# Improving a three-helix minibinder against a Bacillus DUF4046 domain protein

The target is a DUF4046 domain-containing protein from Bacillus, and the binder is a 68-residue minibinder.

Target sequence: MQIKAITIEEIYQEILDGKRIRFPPNTWKLDKNNEMAKRVTRYLVTNILNWNEEEIKQNWNNALIAKYRLRGVLKHKYENSPYGMINDLYPNRFKEWEFKMTPLNFWTKKKPYNY

Starting binder sequence: QTIEEMIAKLKALMANGASDAAISEQAFQVLVHLWDQGDMAEYARIFKMVKGADDDDDDDDYYRRRQQ

In silico complex, binder last:
Amino acid sequence: MQIKAITIEEIYQEILDGKRIRFPPNTWKLDKNNEMAKRVTRYLVTNILNWNEEEIKQNWNNALIAKYRLRGVLKHKYENSPYGMINDLYPNRFKEWEFKMTPLNFWTKKKPYNY
Amino acid sequence: QTIEEMIAKLKALMANGASDAAISEQAFQVLVHLWDQGDMAEYARIFKMVKGADDDDDDDDYYRRRQQ
Repeated sequence: MQIKAITIEEIYQEILDGKRIRFPPNTWKLDKNNEMAKRVTRYLVTNILNWNEEEIKQNWNNALIAKYRLRGVLKHKYENSPYGMINDLYPNRFKEWEFKMTPLNFWTKKKPYNY
Repeated sequence: QTIEEMIAKLKALMANGASDAAISEQAFQVLVHLWDQGDMAEYARIFKMVKGADDDDDDDDYYRRRQQ
């Protein structure tokens, strides 16, 4: 019986469809140079959301990424930075300050110090 | 293609110094199949072979959340 190859985009779609609970264990540790991370990020932005640049700047944040089951990618590959994640996919397309600020994004960009 | 042939291809890619992307893609294919078959002993062996360095402390964030 021939084993049919399955892409990470196909695995991701199965997760979104509820047919699979998660990515294979340690997937993101296997992913050198973020190649698979960029593939799933592109799939989300273009194939699922179909967002233009303005929609990205308005809506791309930690909560959205978690909602679409890519919290592991964000944590393991991008240090919990939504900007880092999207900038890796679309280098030099956005400035970080162009994104809509949220309380979570504020904490991600700056650690609170002293009172 | 059998799992044994897929593993042999992965080993050949590694021995021949193929790109990280090619190795990761082939490794992903092997690991998905092993995971779907429930062969977690072989899964761990293949992952360790590809990773090279021991990285026993890392957890998938989604997986940890599901266990809580």

All the structures here, and all the verdicts on binding, were computed by predicting the interface; none was measured.

The site combines the target's N-terminal stretch, a loop running from R20 to N26, and the helix that follows it. Greasy residues (I3, I6, I8, I11, L30, M36) lie among positively charged ones (R20, K29, K32, R39). In the starting design, helix 2 of the binder made most of the contacts. Binder F28 sat among target I8, I11, P24, T27 and M36, and binder W35 lay against R22, F23, P24 and P25. Binder E25 and D36 formed salt bridges with target R39 and R20. On helix 3, binder Y43 met P24 and P25, while F47 covered N26, K29 and L30. A run of eight aspartates, D54 to D61, followed helix 3, and only D58 touched the target, through K29.

Each step below mutated the template, the best design so far.

1. Step 1 tested M40Y, on helix 3 of the binder, and the mutant ranked lower than the template. M40 had only grazed target P25, and Y40 made no steady contact at all. Elsewhere, binder F28 lost P24 and W35 lost R22 and F23. The larger aromatic ring may have fitted poorly at this edge, at the expense of its neighbors. The starting design remained the template.

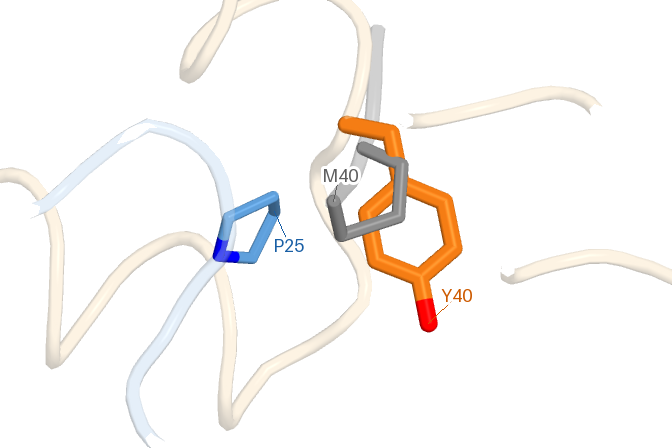
Close-up of M40Y, with the old side chain in gray, the new one in orange and target P25 in blue. Dashes in these pictures mark polar contacts in a single prediction; a bond that most other predictions lack is treated as absent in the text.

2. Step 2 combined M6A/F28H/F47E/R65A, and the calculation strongly disfavored the set. In the template, binder M6 packed on target I3, F28 filled the greasy pocket, F47 covered N26, K29 and L30, and R65 touched nothing. The mutant could not be placed on the target with any confidence, so its new contacts cannot be read. Three contacting side chains had been made smaller or more polar at once, which probably weakened the greasy core, but the step cannot divide the blame. The template was unchanged.

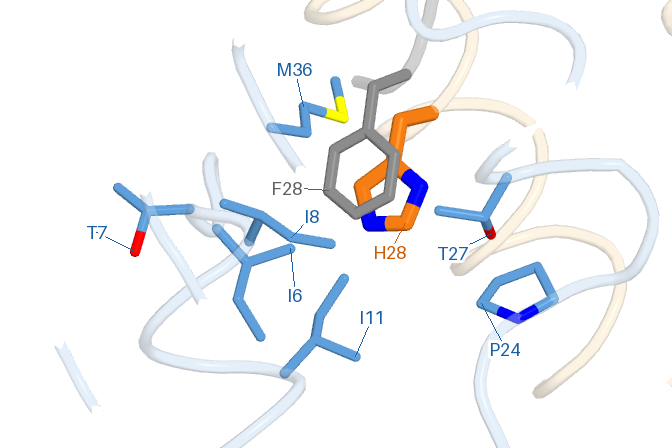
Close-up of F28H, with target I6, T7, I8, I11, P24, T27 and M36.

3. Step 3 made D61E, in the loop after helix 3, and the model saw practically no difference. Neither D61 nor the longer E61 held a steady contact with the target, and the negative charge was kept. A conservative change at a position away from the interface would be expected to matter little. The template stayed as it was.

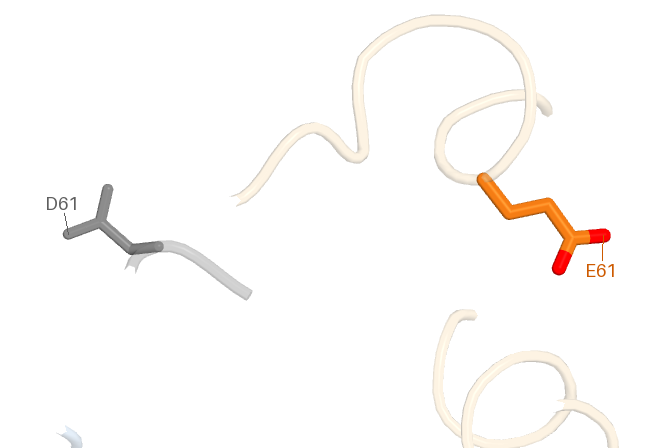
Close-up of D61E, with the old binder laid onto the new pose; no target residue is close enough to be drawn.

4. Step 4 replaced another loop aspartate, D55M, and the mutant was predicted to bind better. D55 had touched nothing, whereas M55 packed on target P25 and N26. Nearby, the backbone of binder D54 gained a hydrogen bond to K29, K51 packed on K29, and D20 formed a salt bridge with K32. Binder F28 lost T27 and L31 lost L30. A likely reason for the gain is that a long, greasy side chain could cover a surface the aspartate left bare. D55M was carried forward into the template.

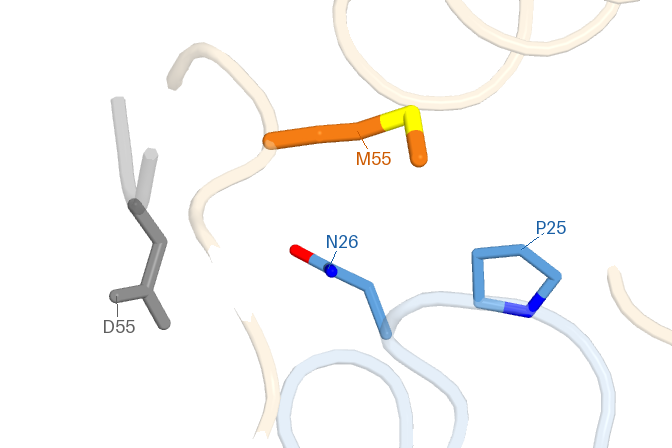
Close-up of D55M, with the old binder laid onto the new pose and target P25 and N26 drawn.

5. Step 5 brought together Q1P/D20Y/A21P/R65E, and the combination ranked higher than the template. P1 kept the backbone pairing with target I3 that Q1 had made. On helix 2, D20 had packed on K32 and formed a salt bridge with it; Y20 still packed on K32, and its side chain now hydrogen-bonded to the backbone of L30. P21 just brushed target E35, and position 65 was out of contact before and after. Y20 made the clearest new contact, but no single mutation can be credited. All four entered the template.

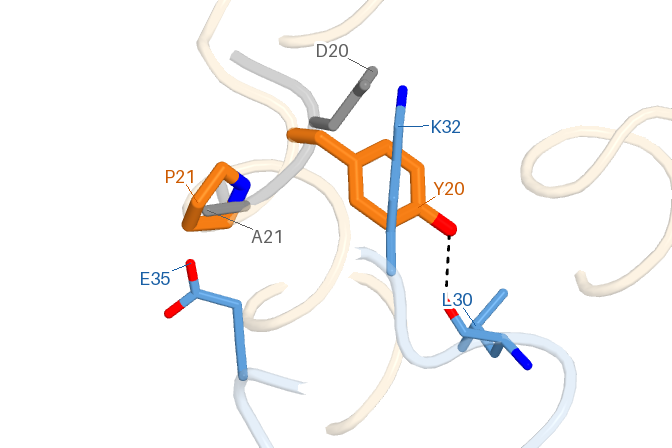
Close-up of D20Y and A21P, with target L30, K32 and E35.

6. Step 6 returned to D61E, now in the improved template, and again it was predicted to be tolerated, with no real change. D61 had skimmed target I21, R69 and G72, while E61 packed on R22. Binder Q29 lost its packing on I6. The acidic charge was preserved, which may be why so little changed. The mutation was not carried forward.

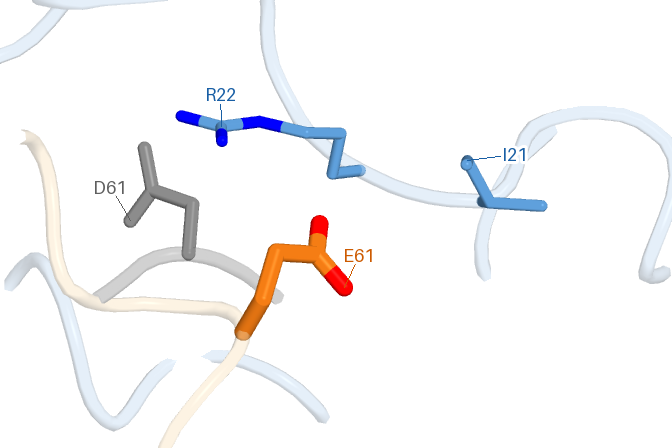
Close-up of D61E in the newer template, with the old binder laid onto the new pose and target I21 and R22 drawn.

7. Step 7 tried F28W, in the middle of helix 2, and the mutant was less likely to bind, by the model. W28 kept F28's contacts with target I8, I11, P24 and M36 and added I6 and T7. Binder V32 and H33 also gained contacts, while V50 lost L30. The contact list therefore does not explain the result. Perhaps the bulkier ring strained a pocket that phenylalanine already filled. F28 stayed in the template.

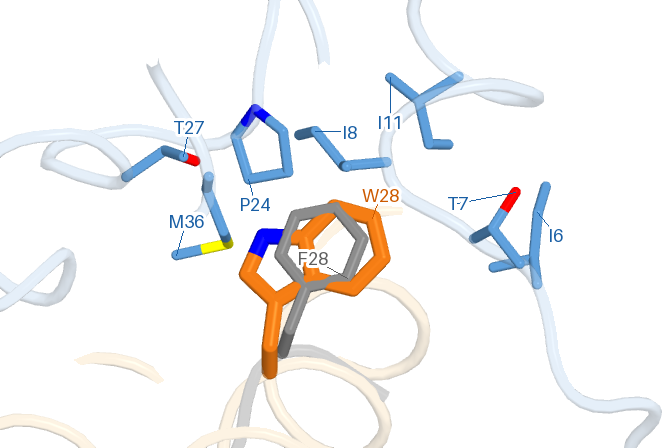
Close-up of F28W, with target I6, T7, I8, I11, P24, T27 and M36.

8. Step 8 made D56N, in the acidic loop, and the outcome was level with the template. D56 had formed a salt bridge with target K29, and its backbone had hydrogen-bonded to N26. N56 kept the backbone bond and still packed on K29, but without the charge. The surviving contacts may have made up for the lost salt bridge. D56 was retained.

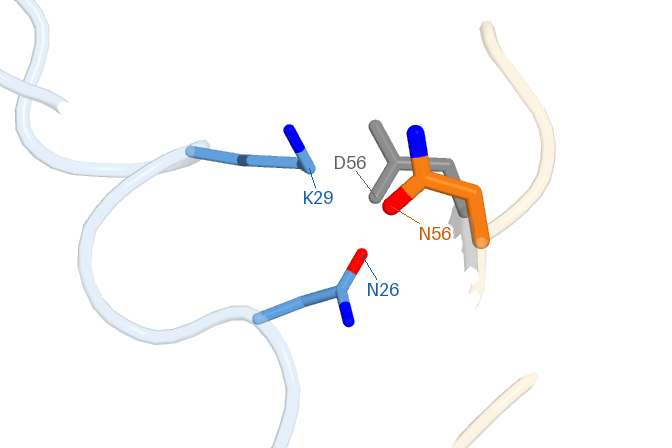
Close-up of D56N, with target N26 and K29.

9. Step 9 joined F47M/D59Y/Y63L/R64F, and the set was predicted to be severely damaging. M47 still packed on target N26 and L30 but lost K29. D59 had lightly touched N26 and H76, and Y59 only touched R22. Position 63 made no steady contact either way. R64 had sat near the like-charged R69, and F64 packed on R71 instead. The D54 backbone bond to K29 disappeared. Losing contacts around K29 may have contributed, but the four mutations cannot be separated. None was kept.

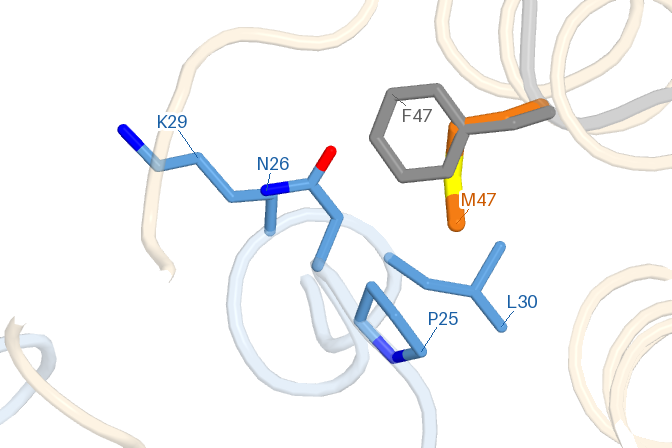
Close-up of F47M, with target P25, N26, K29 and L30.

10. Step 10 combined L31Y/V50E/M55E/Y62L, and the calculation placed it far below the template. Beforehand, L31 brushed target L30, V50 packed on L30, M55 covered P25 and N26, and Y62 packed on R22. No trustworthy placement of the mutant emerged, so the fate of each contact is unknown. Two greasy contacts had been replaced by acids, a plausible source of harm, though not one this step can isolate. The template held.

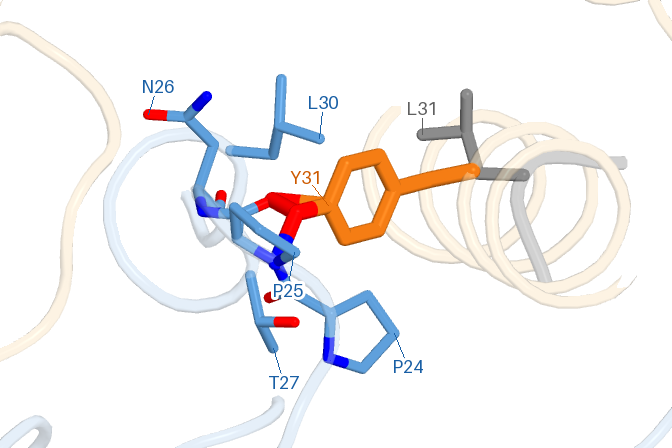
Close-up of L31Y, with target P24, P25, N26, T27 and L30.

11. Step 11 tested T2Q/Y20F/L31A/D56E, and this set, too, ranked much lower. T2 had skimmed target M1, Q2 and I3, and L31 had brushed L30. The Y20 side chain had hydrogen-bonded to the backbone of L30, and D56 had contacted N26 and K29. The mutant's predicted position was again too uncertain to interpret. Phenylalanine lacks tyrosine's hydroxyl, so Y20F would remove that side-chain hydrogen bond, but its share of the loss is unknown. The template did not change.

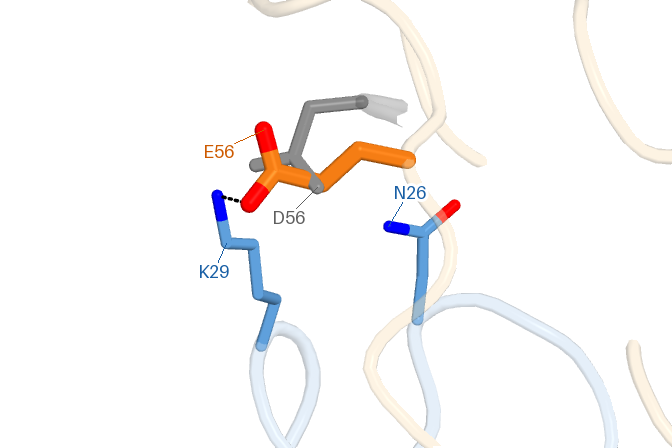
Close-up of D56E, with target N26 and K29.

12. Step 12 made D60E, further along the loop, and the mutation was predicted to be damaging. Locally it looked attractive: D60 had just touched target G72 and H76, while E60 packed on R71 and formed a salt bridge with K75. Yet binder Q29 lost I6, W35 lost F23, and K51 lost K29. The new salt bridge may have been outweighed by these losses. D60 remained.

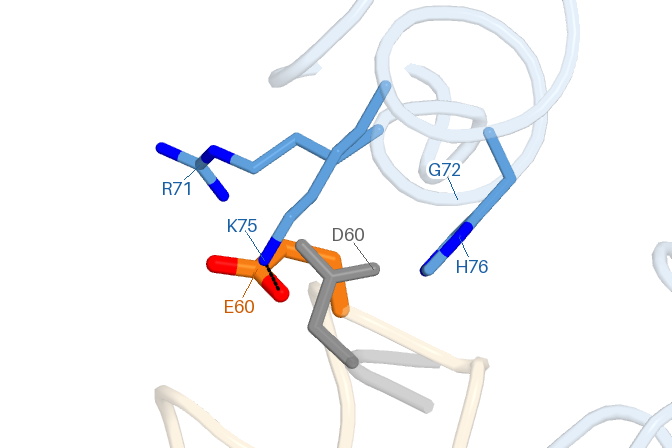
Close-up of D60E, with target R71, G72, K75 and H76.

13. Step 13 combined P1N/Q29V/F47H/D58N, and the result was disfavored by the calculation. N1 lost the backbone pairing with target I3. V29 still packed on A5 but lost I6, including the side-chain hydrogen bond to its backbone. H47 kept N26 and L30, gaining a hydrogen bond to the backbone of N26, but lost K29. N58 made only a slight contact with K29. Valine cannot replace glutamine's side-chain hydrogen bond, which may be part of the cost. The template stood.

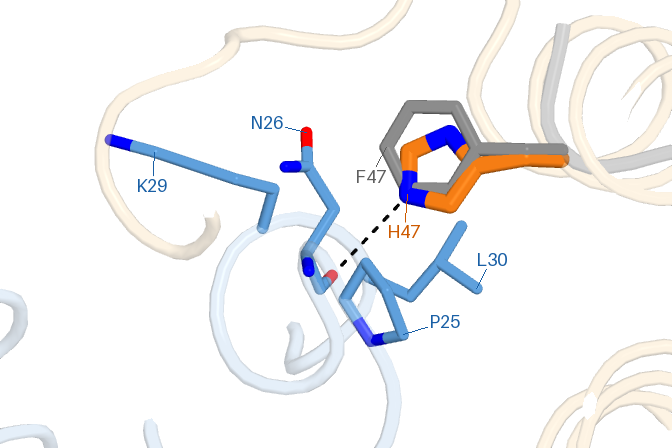
Close-up of F47H, with target P25, N26, K29 and L30.

14. Step 14 tried T2I, near the binder's N-terminus, and the mutant was predicted to bind worse. T2 had lightly touched target M1, Q2 and I3, whereas I2 packed firmly on I3. In exchange, P1 lost its backbone pairing with target I3, and binder I3 lost its packing on the same residue. The added greasy contact seems not to have repaid what its neighbors gave up. T2 was kept.

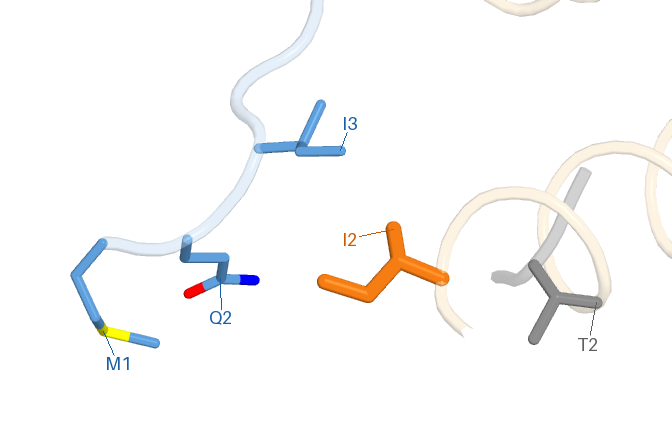
Close-up of T2I, with target M1, Q2 and I3.

15. Step 15 made K51V, at the end of helix 3, and the change was predicted to be advantageous. K51 had packed on target K29 and hydrogen-bonded to its backbone. V51 packed on L30 instead, and its own backbone hydrogen-bonded to K32. Binder S24 and F28 also gained L30, while V50 lost it. Exchanging a positive charge near other positive charges for a small greasy side chain probably helped. K51V joined the template.

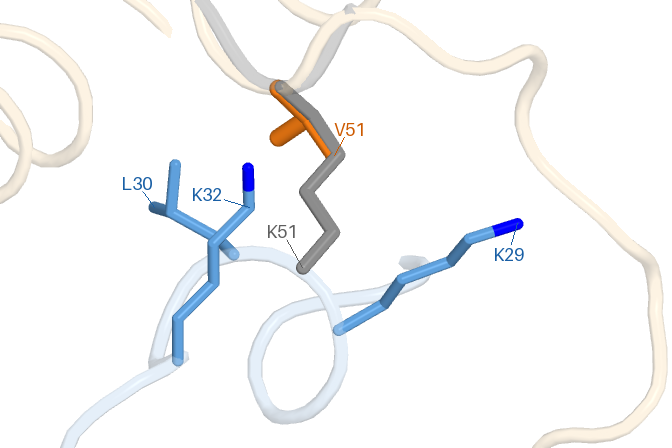
Close-up of K51V, with target K29, L30 and K32.

16. Step 16 tested I3L, on helix 1, and it ranked about even with the template. Both side chains packed on target I3. Leucine and isoleucine are similar in size and equally greasy, which fits the neutral result. Binder I3 was retained.

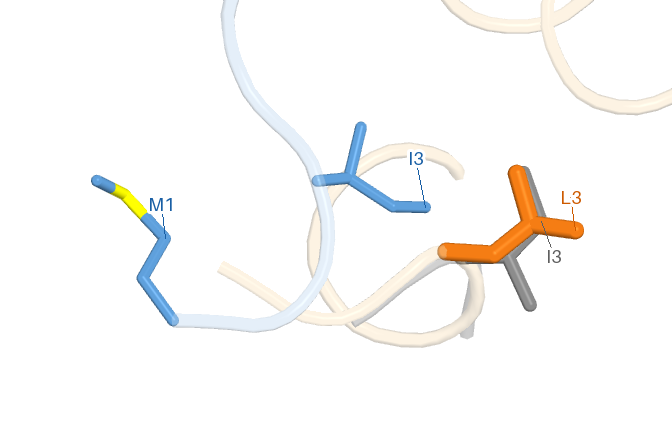
Close-up of I3L, with target M1 and I3.

17. Step 17 combined S24T/M40E/V51Q/Y63W, and the set was far less likely to bind, by the model. T24 kept target L30 and added M36, and Q51 kept L30 but exchanged its backbone bond to K32 for a side-chain bond to the backbone of K29. E40 lost the faint touch on P25, and W63 lost R69. Binder Y20 lost its hydrogen bond to L30, F28 lost L30, and W35 lost R22, although A27, L31 and Y43 gained contacts. These scattered losses may matter, but no one mutation can be blamed. The template was unchanged.

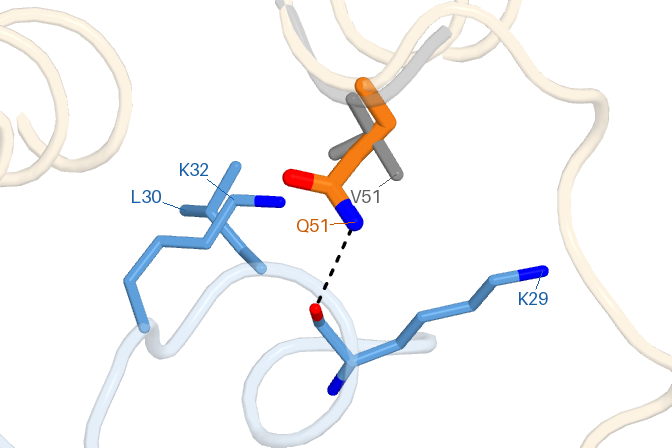
Close-up of V51Q, with target K29, L30 and K32.

18. Step 18 placed a large residue on helix 2 with S24Y, and the mutant ranked lower. S24 packed on target L30, and so did Y24, with no further contact to show for its size. The extra bulk may have been awkward to fit there. S24 stayed.

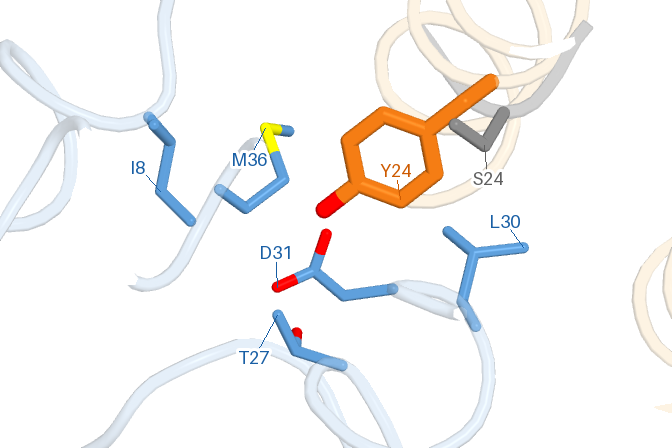
Close-up of S24Y, with target I8, T27, L30, D31 and M36.

19. Step 19 joined M40R/V51R/D56N/D61V, and the combination was predicted to bind worse. R51 lost target L30, packed on K32 and hydrogen-bonded to the backbone of K29. R40 lost its slight touch on P25, N56 kept only the backbone bond to N26, and V61 lost F23. Added positive charge near target lysines is a plausible drawback, but the step does not isolate it. The template was retained.

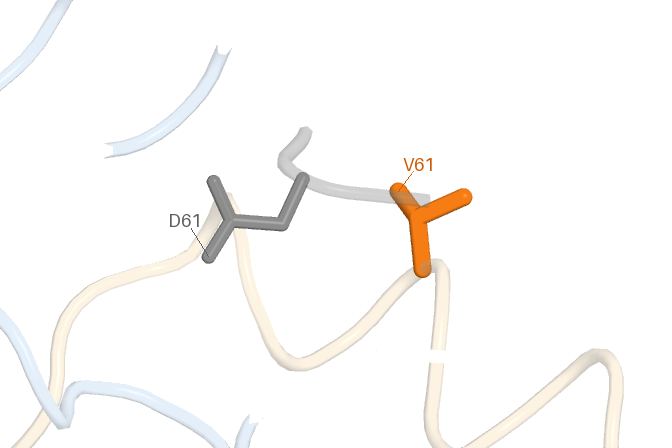
Close-up of D61V, with the old binder laid onto the new pose; no target residue is close enough to be drawn.

The best design overall was therefore the template set at step 15. It carries Q1P/D20Y/A21P/K51V/D55M/R65E and ranked far higher than the starting design.

Final binder sequence: PTIEEMIAKLKALMANGASYPAISEQAFQVLVHLWDQGDMAEYARIFKMVVGADMDDDDDDYYRERQQ

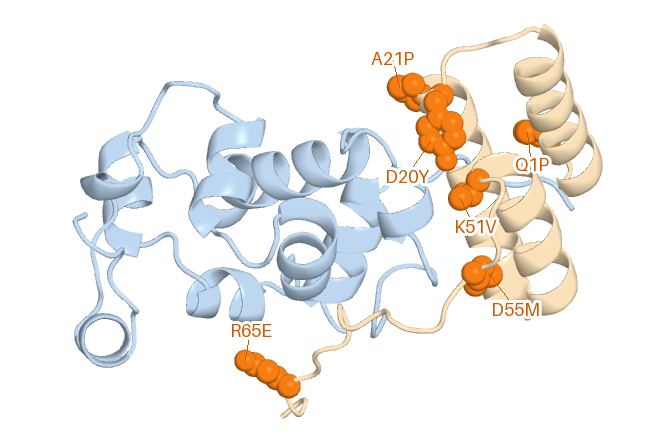
The whole final complex, with the target in pale blue, the binder in pale orange and the changed side chains as orange spheres.

What does this target want from a binder? The predictions favor a greasy core flanked by acids. At position 28, phenylalanine suits the pocket of target I8, I11, P24, L30 and M36; tryptophan alone ranked lower. Position 47 seems to want phenylalanine over N26, K29 and L30, although its replacements were tested only in combinations. The clearest gains came from greasy side chains at the end of helix 3 and just beyond: methionine at 55, against P25 and N26, and valine at 51, against L30. Glutamine and arginine at 51 appeared only in sets that ranked lower.

Acids suit the target's positive patches. Binder E25 and D36 pair with R39 and R20 and were never varied, so their value is inferred from contacts alone. Charge is not always decisive: D56N was tolerated by itself, and D60E ranked lower despite gaining a salt bridge. Tyrosine at 20 is promising, but it arrived with three other mutations.

The predictions also advise keeping the N-terminal backbone pairing with target I3, and avoiding bulk at positions 24 and 40. A new contact is worth little if its neighbors lose theirs, so the whole interface should be judged, not just the mutated residue.